Editing a nanobody against a bacterial 1,4-alpha-glucan branching enzyme

The starting design is a nanobody that rests all three CDR loops on strands and loops of its target, a bacterial 1,4-alpha-glucan branching enzyme, possibly just one domain of it. Nothing here is measured; every structure and outcome is a prediction.

Target sequence: MSETQSTRDHETIRAWAEERDGRPAKIETSGEGGILRIDFRDPDDRMTVIEWEEFFEIFDESDLDFLYQEKTEDGGTSRFNKFVSAS

Starting nanobody: QVQLVESGGGLVQTGDSLRLSCAASGRILLILQMGWFRQAPGKERELVAAIRVGSGKTYYADFAKGRFTISRDNAKNMLYLRMSSLKPEDTAVYYCAADYNSTTLDNSEYVDYWGQGTQVTVSS

Here is the predicted structure of the unmutated complex.
């Protein structure tokens, strides 16, 4: 199924990412806290792997939703994800 | 907000080379991938090539392999597509694309930012 889902549940996000060999990460900015990413092991000097505790502190403080898909249209495992501001 | 502005399109002859440019501005620090898509009249928009901003890893559609080269100047935030051995079937509007938070650029539905497009026309 290629349906886009939305969640704020920390355990759902962690499980989704870890099932896909993803790790919690951030990119430092000139602002506070950094910008969240899921690291799927593509090298990027801007990216810092962090613990899930810090990840979810930033997630909650930034008032984010996590958009994701379980499956691609072809039925494979999807790595599609986005962090969006809750409005 | 990210703005993408393409340039370098035009009318060329079969066998010619052409280089497209895309200037990125705005909150560009967070872009993870950039790429080029194209859309011919009556066809769906399709991936041409993509590049990961951090690693510089590149991806090419089968039709582009060996003829097209994607590159990026990180210091200038410029994306390029060098096209050689152009054919009439390469005629299309070429779009610069940027992906902010997803892990793939090969699906146009998940592209975060698009440019306005630049027309490339290859005469026979």
């Amino acid at each position: 199924m290629s349906e886009t889902q939305s969640t704020r549940d920390h355990e759902t996000i962690r499980a989704w990412a870890e099932e896909r060999d993803g790790r919690p990460a951030k990119i430092e900015t000139s602002g506070e806290g950094g910008i969240l990413r899921i690291d799927f092991r593509d090298p990027d000097d801007r990216m810092t792997v962090i613990e899930w505790e810090e990840f979810f502190e930033i997630f909650d403080e930034s008032d984010l939703d996590f958009l994701y898909q379980e499956k691609t249209e072809d039925g494979g495992t999807s790595r599609f994800n986005k962090f969006v501001s809750a409005s | 907000q990210v703005q993408l502005v393409e340039s370098g399109g035009g009318l060329v002859q079969t066998g010619d080379s052409l280089r497209l440019s895309c200037a990125a501005s705005g909150r560009i620090l967070l872009i993870l991938q950039m790429g080029w898509f194209r859309q011919a009249p009556g066809k769906e928009r399709e991936l041409v090539a993509a590049i990961r901003v951090g690693s510089g890893k590149t991806y090419y559609a089968d039709f582009a392999k060996g003829r097209f080269t994607i590159s990026r100047d990180n210091a200038k935030n410029m994306l390029y597509l060098r096209m050689s051995s152009l054919k009439p079937e390469d005629t299309a509007v070429y779009y610069c694309a940027a992906d902010y938070n997803s892990t793939t650029l090969d699906n146009s539905e998940y592209v975060d930012y698009w440019g306005q497009g630049t027309q490339v026309t290859v005469s026979s």

Numbering is sequential along each chain, and residues are the binder's unless assigned to the target. CDR1 makes backbone hydrogen bonds to target Arg37 and Arg46, while Leu30 and Leu32 cover target Ile27. In CDR2, Arg52 and Ser55 hold target Asp42. In CDR3, Thr103 and Tyr110 lie against target Phe40 and Phe80 respectively, and Asp112 pairs with target Lys82.

1. What verdict describes the predicted effect on binding of tyrosine 100 to histidine with serine 102 to arginine? Decline. In the parent sequence, the best design so far, Tyr100 makes a backbone hydrogen bond to target Arg37 and Ser102 has no lasting contact. The candidate cannot be placed reliably, so repulsion between the new arginine and target Arg37 is only a possibility. Both edits are dropped.

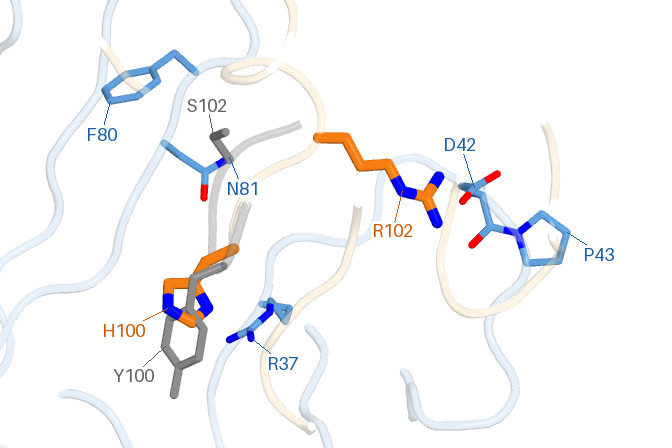
Tyrosine 100 to histidine and serine 102 to arginine, overlaid on the parent's pose, with old side chains gray, new ones orange, and target residues including Arg37 and Asp42 blue. Only one of the repeated predictions is pictured each time, with dashes for its possible hydrogen bonds; some don't hold up in repeat predictions, and the text doesn't count them.

2. Do leucine 29 to tryptophan and leucine 30 to aspartate tighten binding? No, predicted binding is essentially unchanged. Trp29 lies across target Ile27, Thr29 and Ile35, while Asp30 gives up leucine's contact with those isoleucines. The backbone hydrogen bonds survive, and hydrophobic cover seems simply to move to the neighboring position. The parent sequence stands.

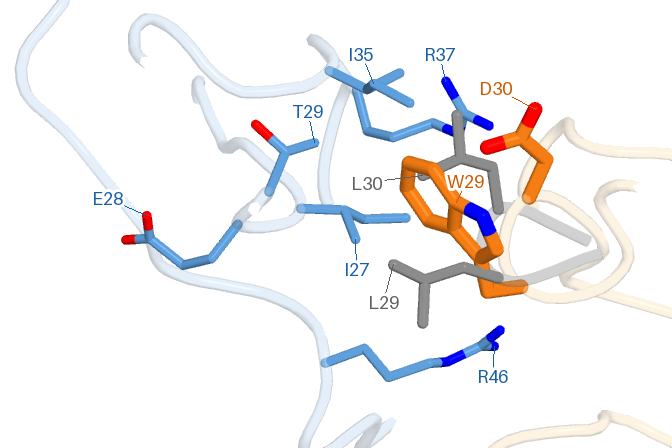
Leucine 29 to tryptophan and leucine 30 to aspartate, beside target Ile27, Thr29 and Ile35.

3. Would leucine 32 to tyrosine with tyrosine 110 to valine be a gain or a loss? A predicted loss, so neither is kept. Leu32 sits against target Ile27 and Arg37; Tyr110 touches target Phe80 and hydrogen-bonds to target Gln69. No dependable pose emerges, but tyrosine may crowd the first site, and valine lacks the reach and hydroxyl used at the second.

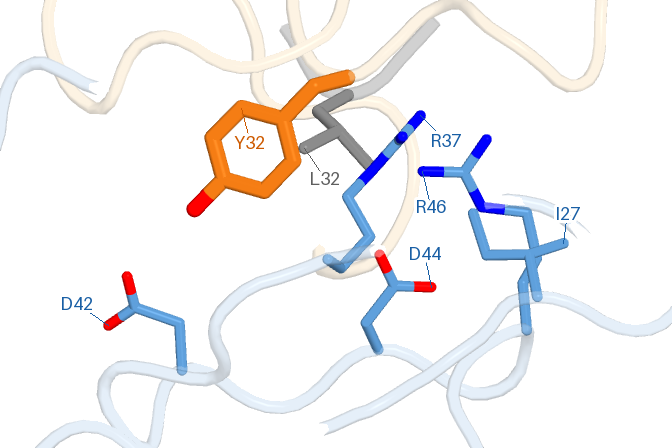
Leucine 32 to tyrosine, near target Ile27, Arg37 and Arg46.

4. What should follow from arginine 52 to serine, tyrosine 110 to phenylalanine and valine 111 to tyrosine? Decline, by prediction, and the parent sequence stays. The new contacts are uncertain. Serine cannot reproduce Arg52's salt bridge to target Asp42, and phenylalanine has no hydroxyl for target Gln69. Either could matter, as could added bulk at 111, previously without a steady partner.

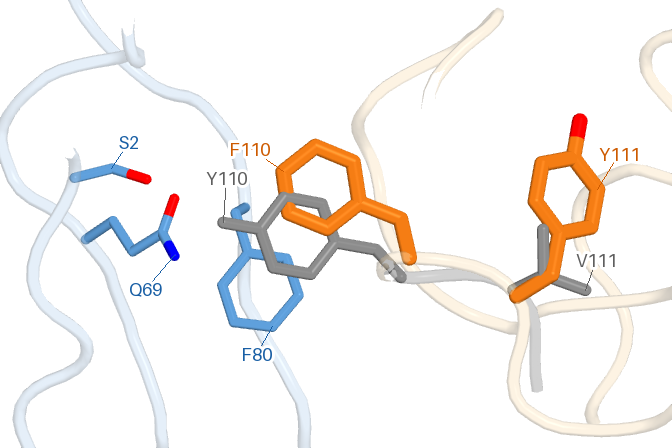
Tyrosine 110 to phenylalanine and valine 111 to tyrosine, with target Ser2, Gln69 and Phe80.

5. Is binding tighter with leucine 30 to lysine, tyrosine 100 to arginine and aspartate 112 to glutamate? No; it is computed to be weaker, and the edits are discarded. Without a trustworthy pose, we can only infer that positive charges suit positions 30 and 100 poorly, since both bond to target Arg37. The longer glutamate might also disturb the salt bridge to target Lys82.

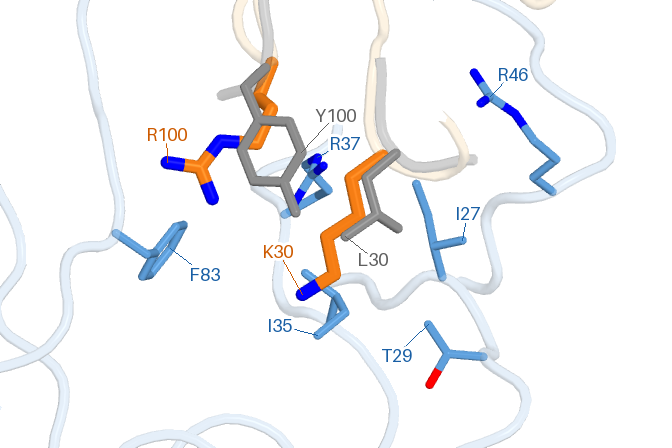
Leucine 30 to lysine and tyrosine 100 to arginine, overlaid on the parent's pose, near target Ile35 and Arg37.

6. Would leucine 29 to serine, asparagine 101 to aspartate and threonine 103 to tyrosine bring a gain or a loss? A predicted gain. Where asparagine only touched target Lys82, Asp101 adds a salt bridge. Tyr103 loses threonine's hydrogen bond to the backbone of target Arg79 but sets a ring against that residue and target Phe40. Ser29 keeps the backbone bond to target Arg46. Charge pairing and aromatic contact may both help, and this becomes the parent sequence.

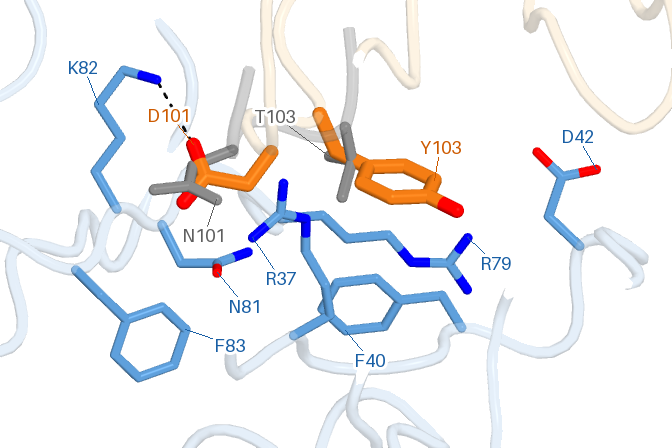
Asparagine 101 to aspartate and threonine 103 to tyrosine, with target Phe40, Arg79 and Lys82.

7. Which word fits serine 102 to proline with asparagine 107 to arginine? Decline, and the predicted drop is large. Both original residues now lean on target Phe80. The candidate has no reliable placement, so contacts cannot say which edit is responsible. The parent sequence is unchanged.

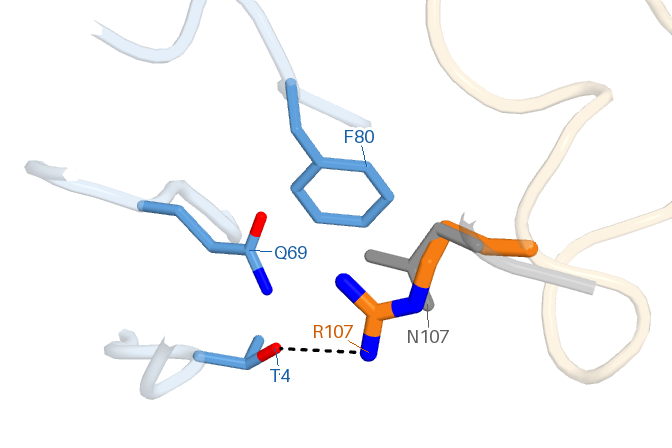
Asparagine 107 to arginine, near target Thr4, Gln69 and Phe80.

8. Does leucine 32 to glycine with asparagine 107 to arginine bind more tightly than the parent sequence? Yes, it is predicted to, and both edits carry forward. Gly32 surrenders leucine's packing and only grazes target Arg37 and Arg46, while Arg107 keeps the contact with target Phe80. New hydrogen bonds join Ser102 to target Arg37 and Tyr103 to target Asp42. Perhaps removing bulk lets CDR3 settle closer.

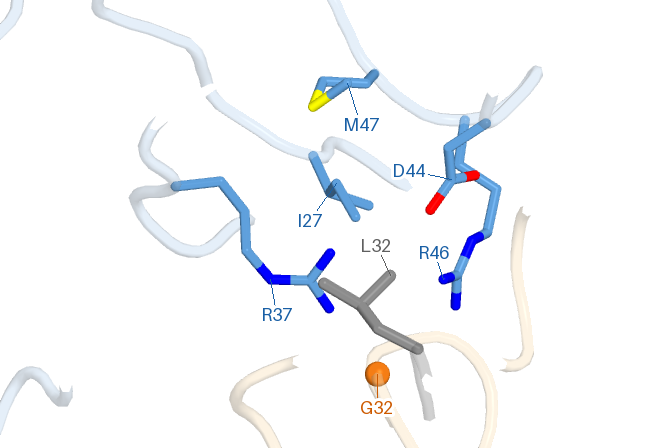
Leucine 32 to glycine, beside target Ile27, Arg37 and Arg46.

9. Is tyrosine 100 to isoleucine with threonine 104 to serine a gain or a loss? A computed gain, giving a new parent sequence. Ile100 keeps the backbone bond to target Arg37 but loses touch with target Ile35; Ser104, like threonine, rests on target Phe80 and Lys82. The benefit may be indirect: Asp101 now bonds to the backbone of target Phe83 and Asp106 meets target Phe80, although Leu30 leaves target Ile27 and Ser55 loses its bond to target Asp42.

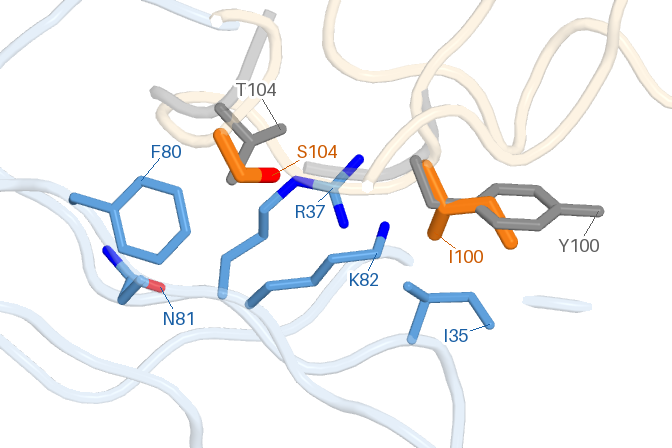
Tyrosine 100 to isoleucine and threonine 104 to serine, with target Arg37, Phe80 and Lys82.

10. How would you sum up tyrosine 103 to asparagine with serine 104 to threonine? A steep predicted decline, and neither is retained. The pose is unresolved. Because threonine served at 104 earlier, suspicion falls on losing Tyr103, whose ring meets target Phe40 and Arg79 and whose hydrogen bond reaches target Asp42. Asparagine is probably too short to do both.

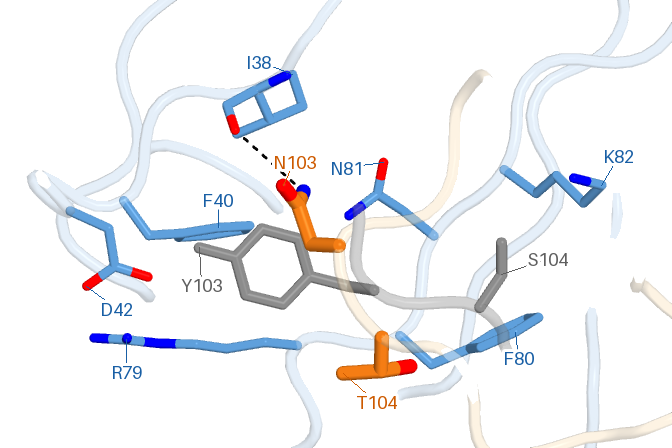
Tyrosine 103 to asparagine and serine 104 to threonine, among target Phe40, Asp42, Arg79 and Phe80.

11. Do isoleucine 28 to glutamate, arginine 52 to phenylalanine and tyrosine 103 to phenylalanine strengthen binding? No; predicted binding is far weaker, so the parent sequence remains. Ile28 only brushes target Arg46, but Arg52 and Tyr103 both engage target Asp42. Phenylalanine offers that carboxylate neither charge nor hydroxyl, a plausible explanation that the uncertain pose cannot confirm.

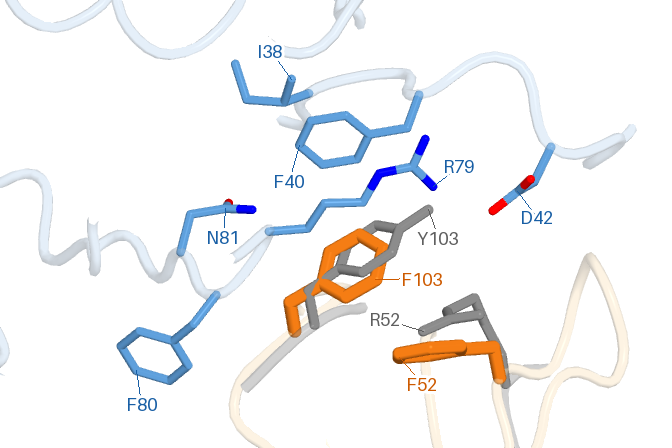
Arginine 52 to phenylalanine and tyrosine 103 to phenylalanine, near target Phe40, Asp42 and Arg79.

12. Would binding gain or lose from leucine 30 to threonine and serine 102 to proline? It is predicted to gain, and both are adopted. Thr30 adds contact with target Ile35 and keeps its backbone bond. Pro102 lies against target Arg37 in place of serine's hydrogen bond and may stiffen the loop. Ser55 regains target Asp42, while Asp101 releases the backbone of target Phe83. Both edits of candidate 7 are now present, suggesting that their effect depends on the surrounding sequence.

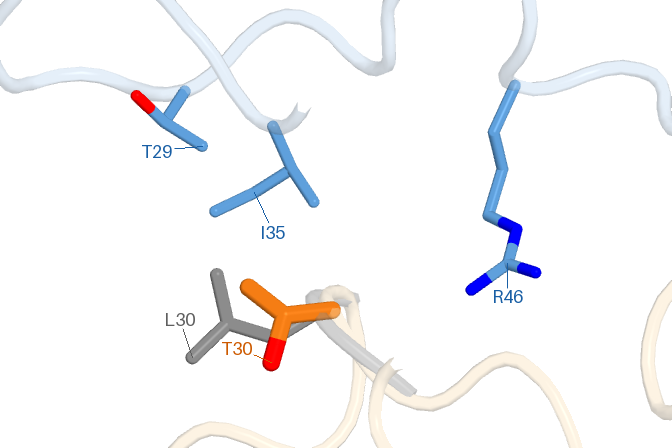
Leucine 30 to threonine, beside target Thr29, Ile35 and Arg46.

13. What is the verdict on threonine 30 to leucine, lysine 57 to serine and valine 111 to tyrosine? A large computed decline; all are dropped. No firm pose is available. Leucine was tolerated at 30 before, so losing Lys57's salt bridge to target Asp42 is a likelier cause, though Tyr111 also appeared in candidate 4 and cannot be cleared.

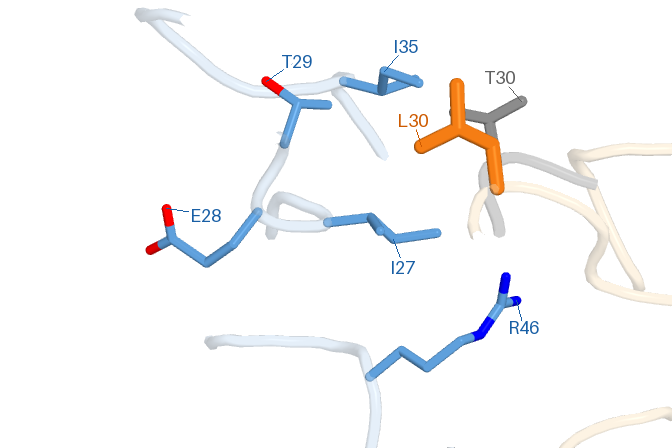
Threonine 30 to leucine, near target Ile27, Thr29 and Ile35.

14. Is the target held more tightly after threonine 30 to aspartate and aspartate 101 to glutamate? No; modelled binding is weaker, and the parent sequence stands. Asp30 preserves threonine's contacts, and Glu101 keeps the salt bridge to target Lys82 while reaching target Phe83. The contacts do not explain the decline, though a charge against hydrophobic target Ile35, or glutamate's flexibility, may carry a cost.

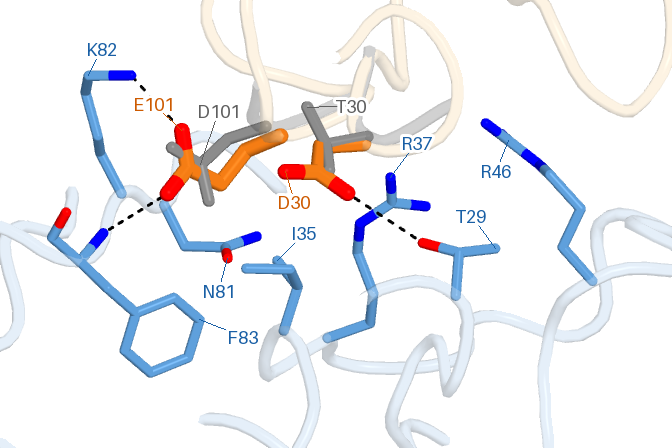
Threonine 30 to aspartate and aspartate 101 to glutamate, with target Ile35, Lys82 and Phe83.

15. Would valine 53 to isoleucine, aspartate 106 to glycine and arginine 107 to proline be a gain or a loss? Neither, by prediction, and they are not kept. Position 53 still skims target Arg46. Gly106 loses a faint contact with target Phe80, and Pro107 settles against that ring, whereas arginine had come to graze target Ser2 and Glu73. These positions appear peripheral.

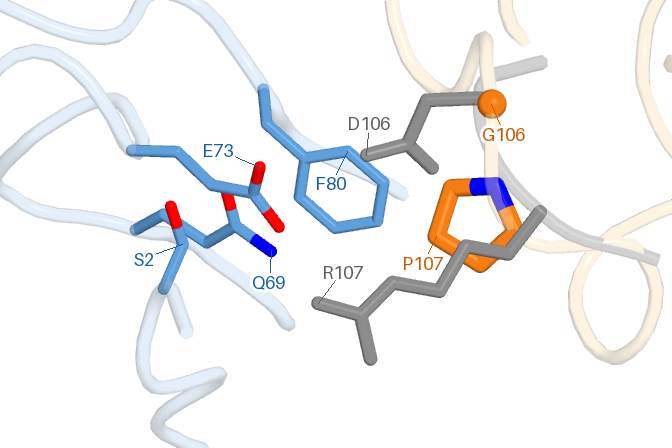
Aspartate 106 to glycine and arginine 107 to proline, near target Ser2, Glu73 and Phe80.

16. What word captures isoleucine 31 to leucine with glycine 32 to serine? Decline, predicted to be large, so the parent sequence stays. Ile31 makes a backbone hydrogen bond to target Arg46, and Gly32 just reaches target Arg37 and Arg46. The candidate's placement is uncertain. Altered loop shape is conceivable, but crowding alone is doubtful, since leucine once fitted at 32.

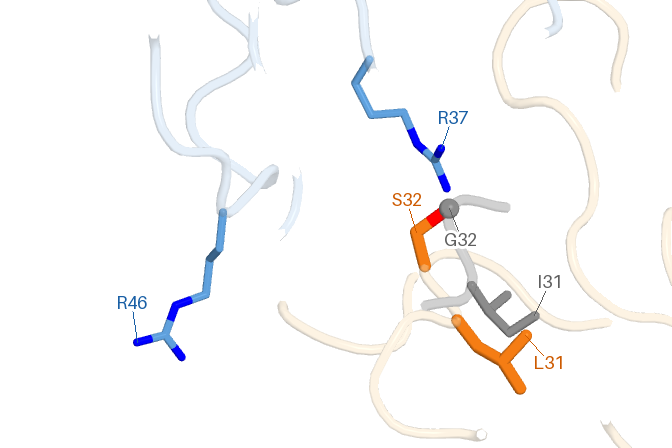
Isoleucine 31 to leucine and glycine 32 to serine, beside target Arg37 and Arg46.

The best design is candidate 12, which inherits the edits of candidates 6, 8 and 9 and is predicted to bind far better than the start, with a confidently modelled interface.

Final sequence: QVQLVESGGGLVQTGDSLRLSCAASGRISTIGQMGWFRQAPGKERELVAAIRVGSGKTYYADFAKGRFTISRDNAKNMLYLRMSSLKPEDTAVYYCAADIDPYSLDRSEYVDYWGQGTQVTVSS

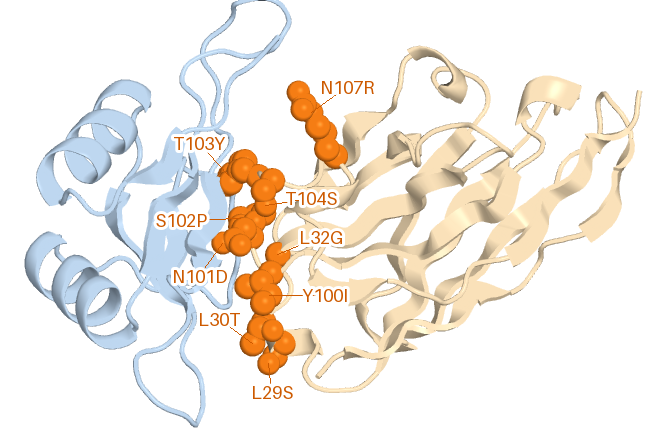
The final complex, with the target pale blue, the binder pale orange, and side chains that differ from the start as orange spheres.

So what does this target want? The predictions favor complementary charges: Arg52 and Lys57 around target Asp42, supported by hydrogen bonds from Ser55 and Tyr103, and Asp99, Asp101 and Asp112 around target Lys82. They favor tyrosines at 103 and 110 against target Phe40 and Phe80, with a small serine at 104. Positions 29 to 31 and 100 hold target Arg37 and Arg46 through backbone bonds, best accompanied by small residues at 29, 30 and 32, isoleucines at 31 and 100, and, in that setting, proline at 102.

Because the edits come in groups, each preference is an inference. Still, the predictions argue against stripping target Asp42 of its partners, removing the rings at 103 or 110, bringing positive charge near target Arg37, or disturbing the Ile31 and Gly32 pair.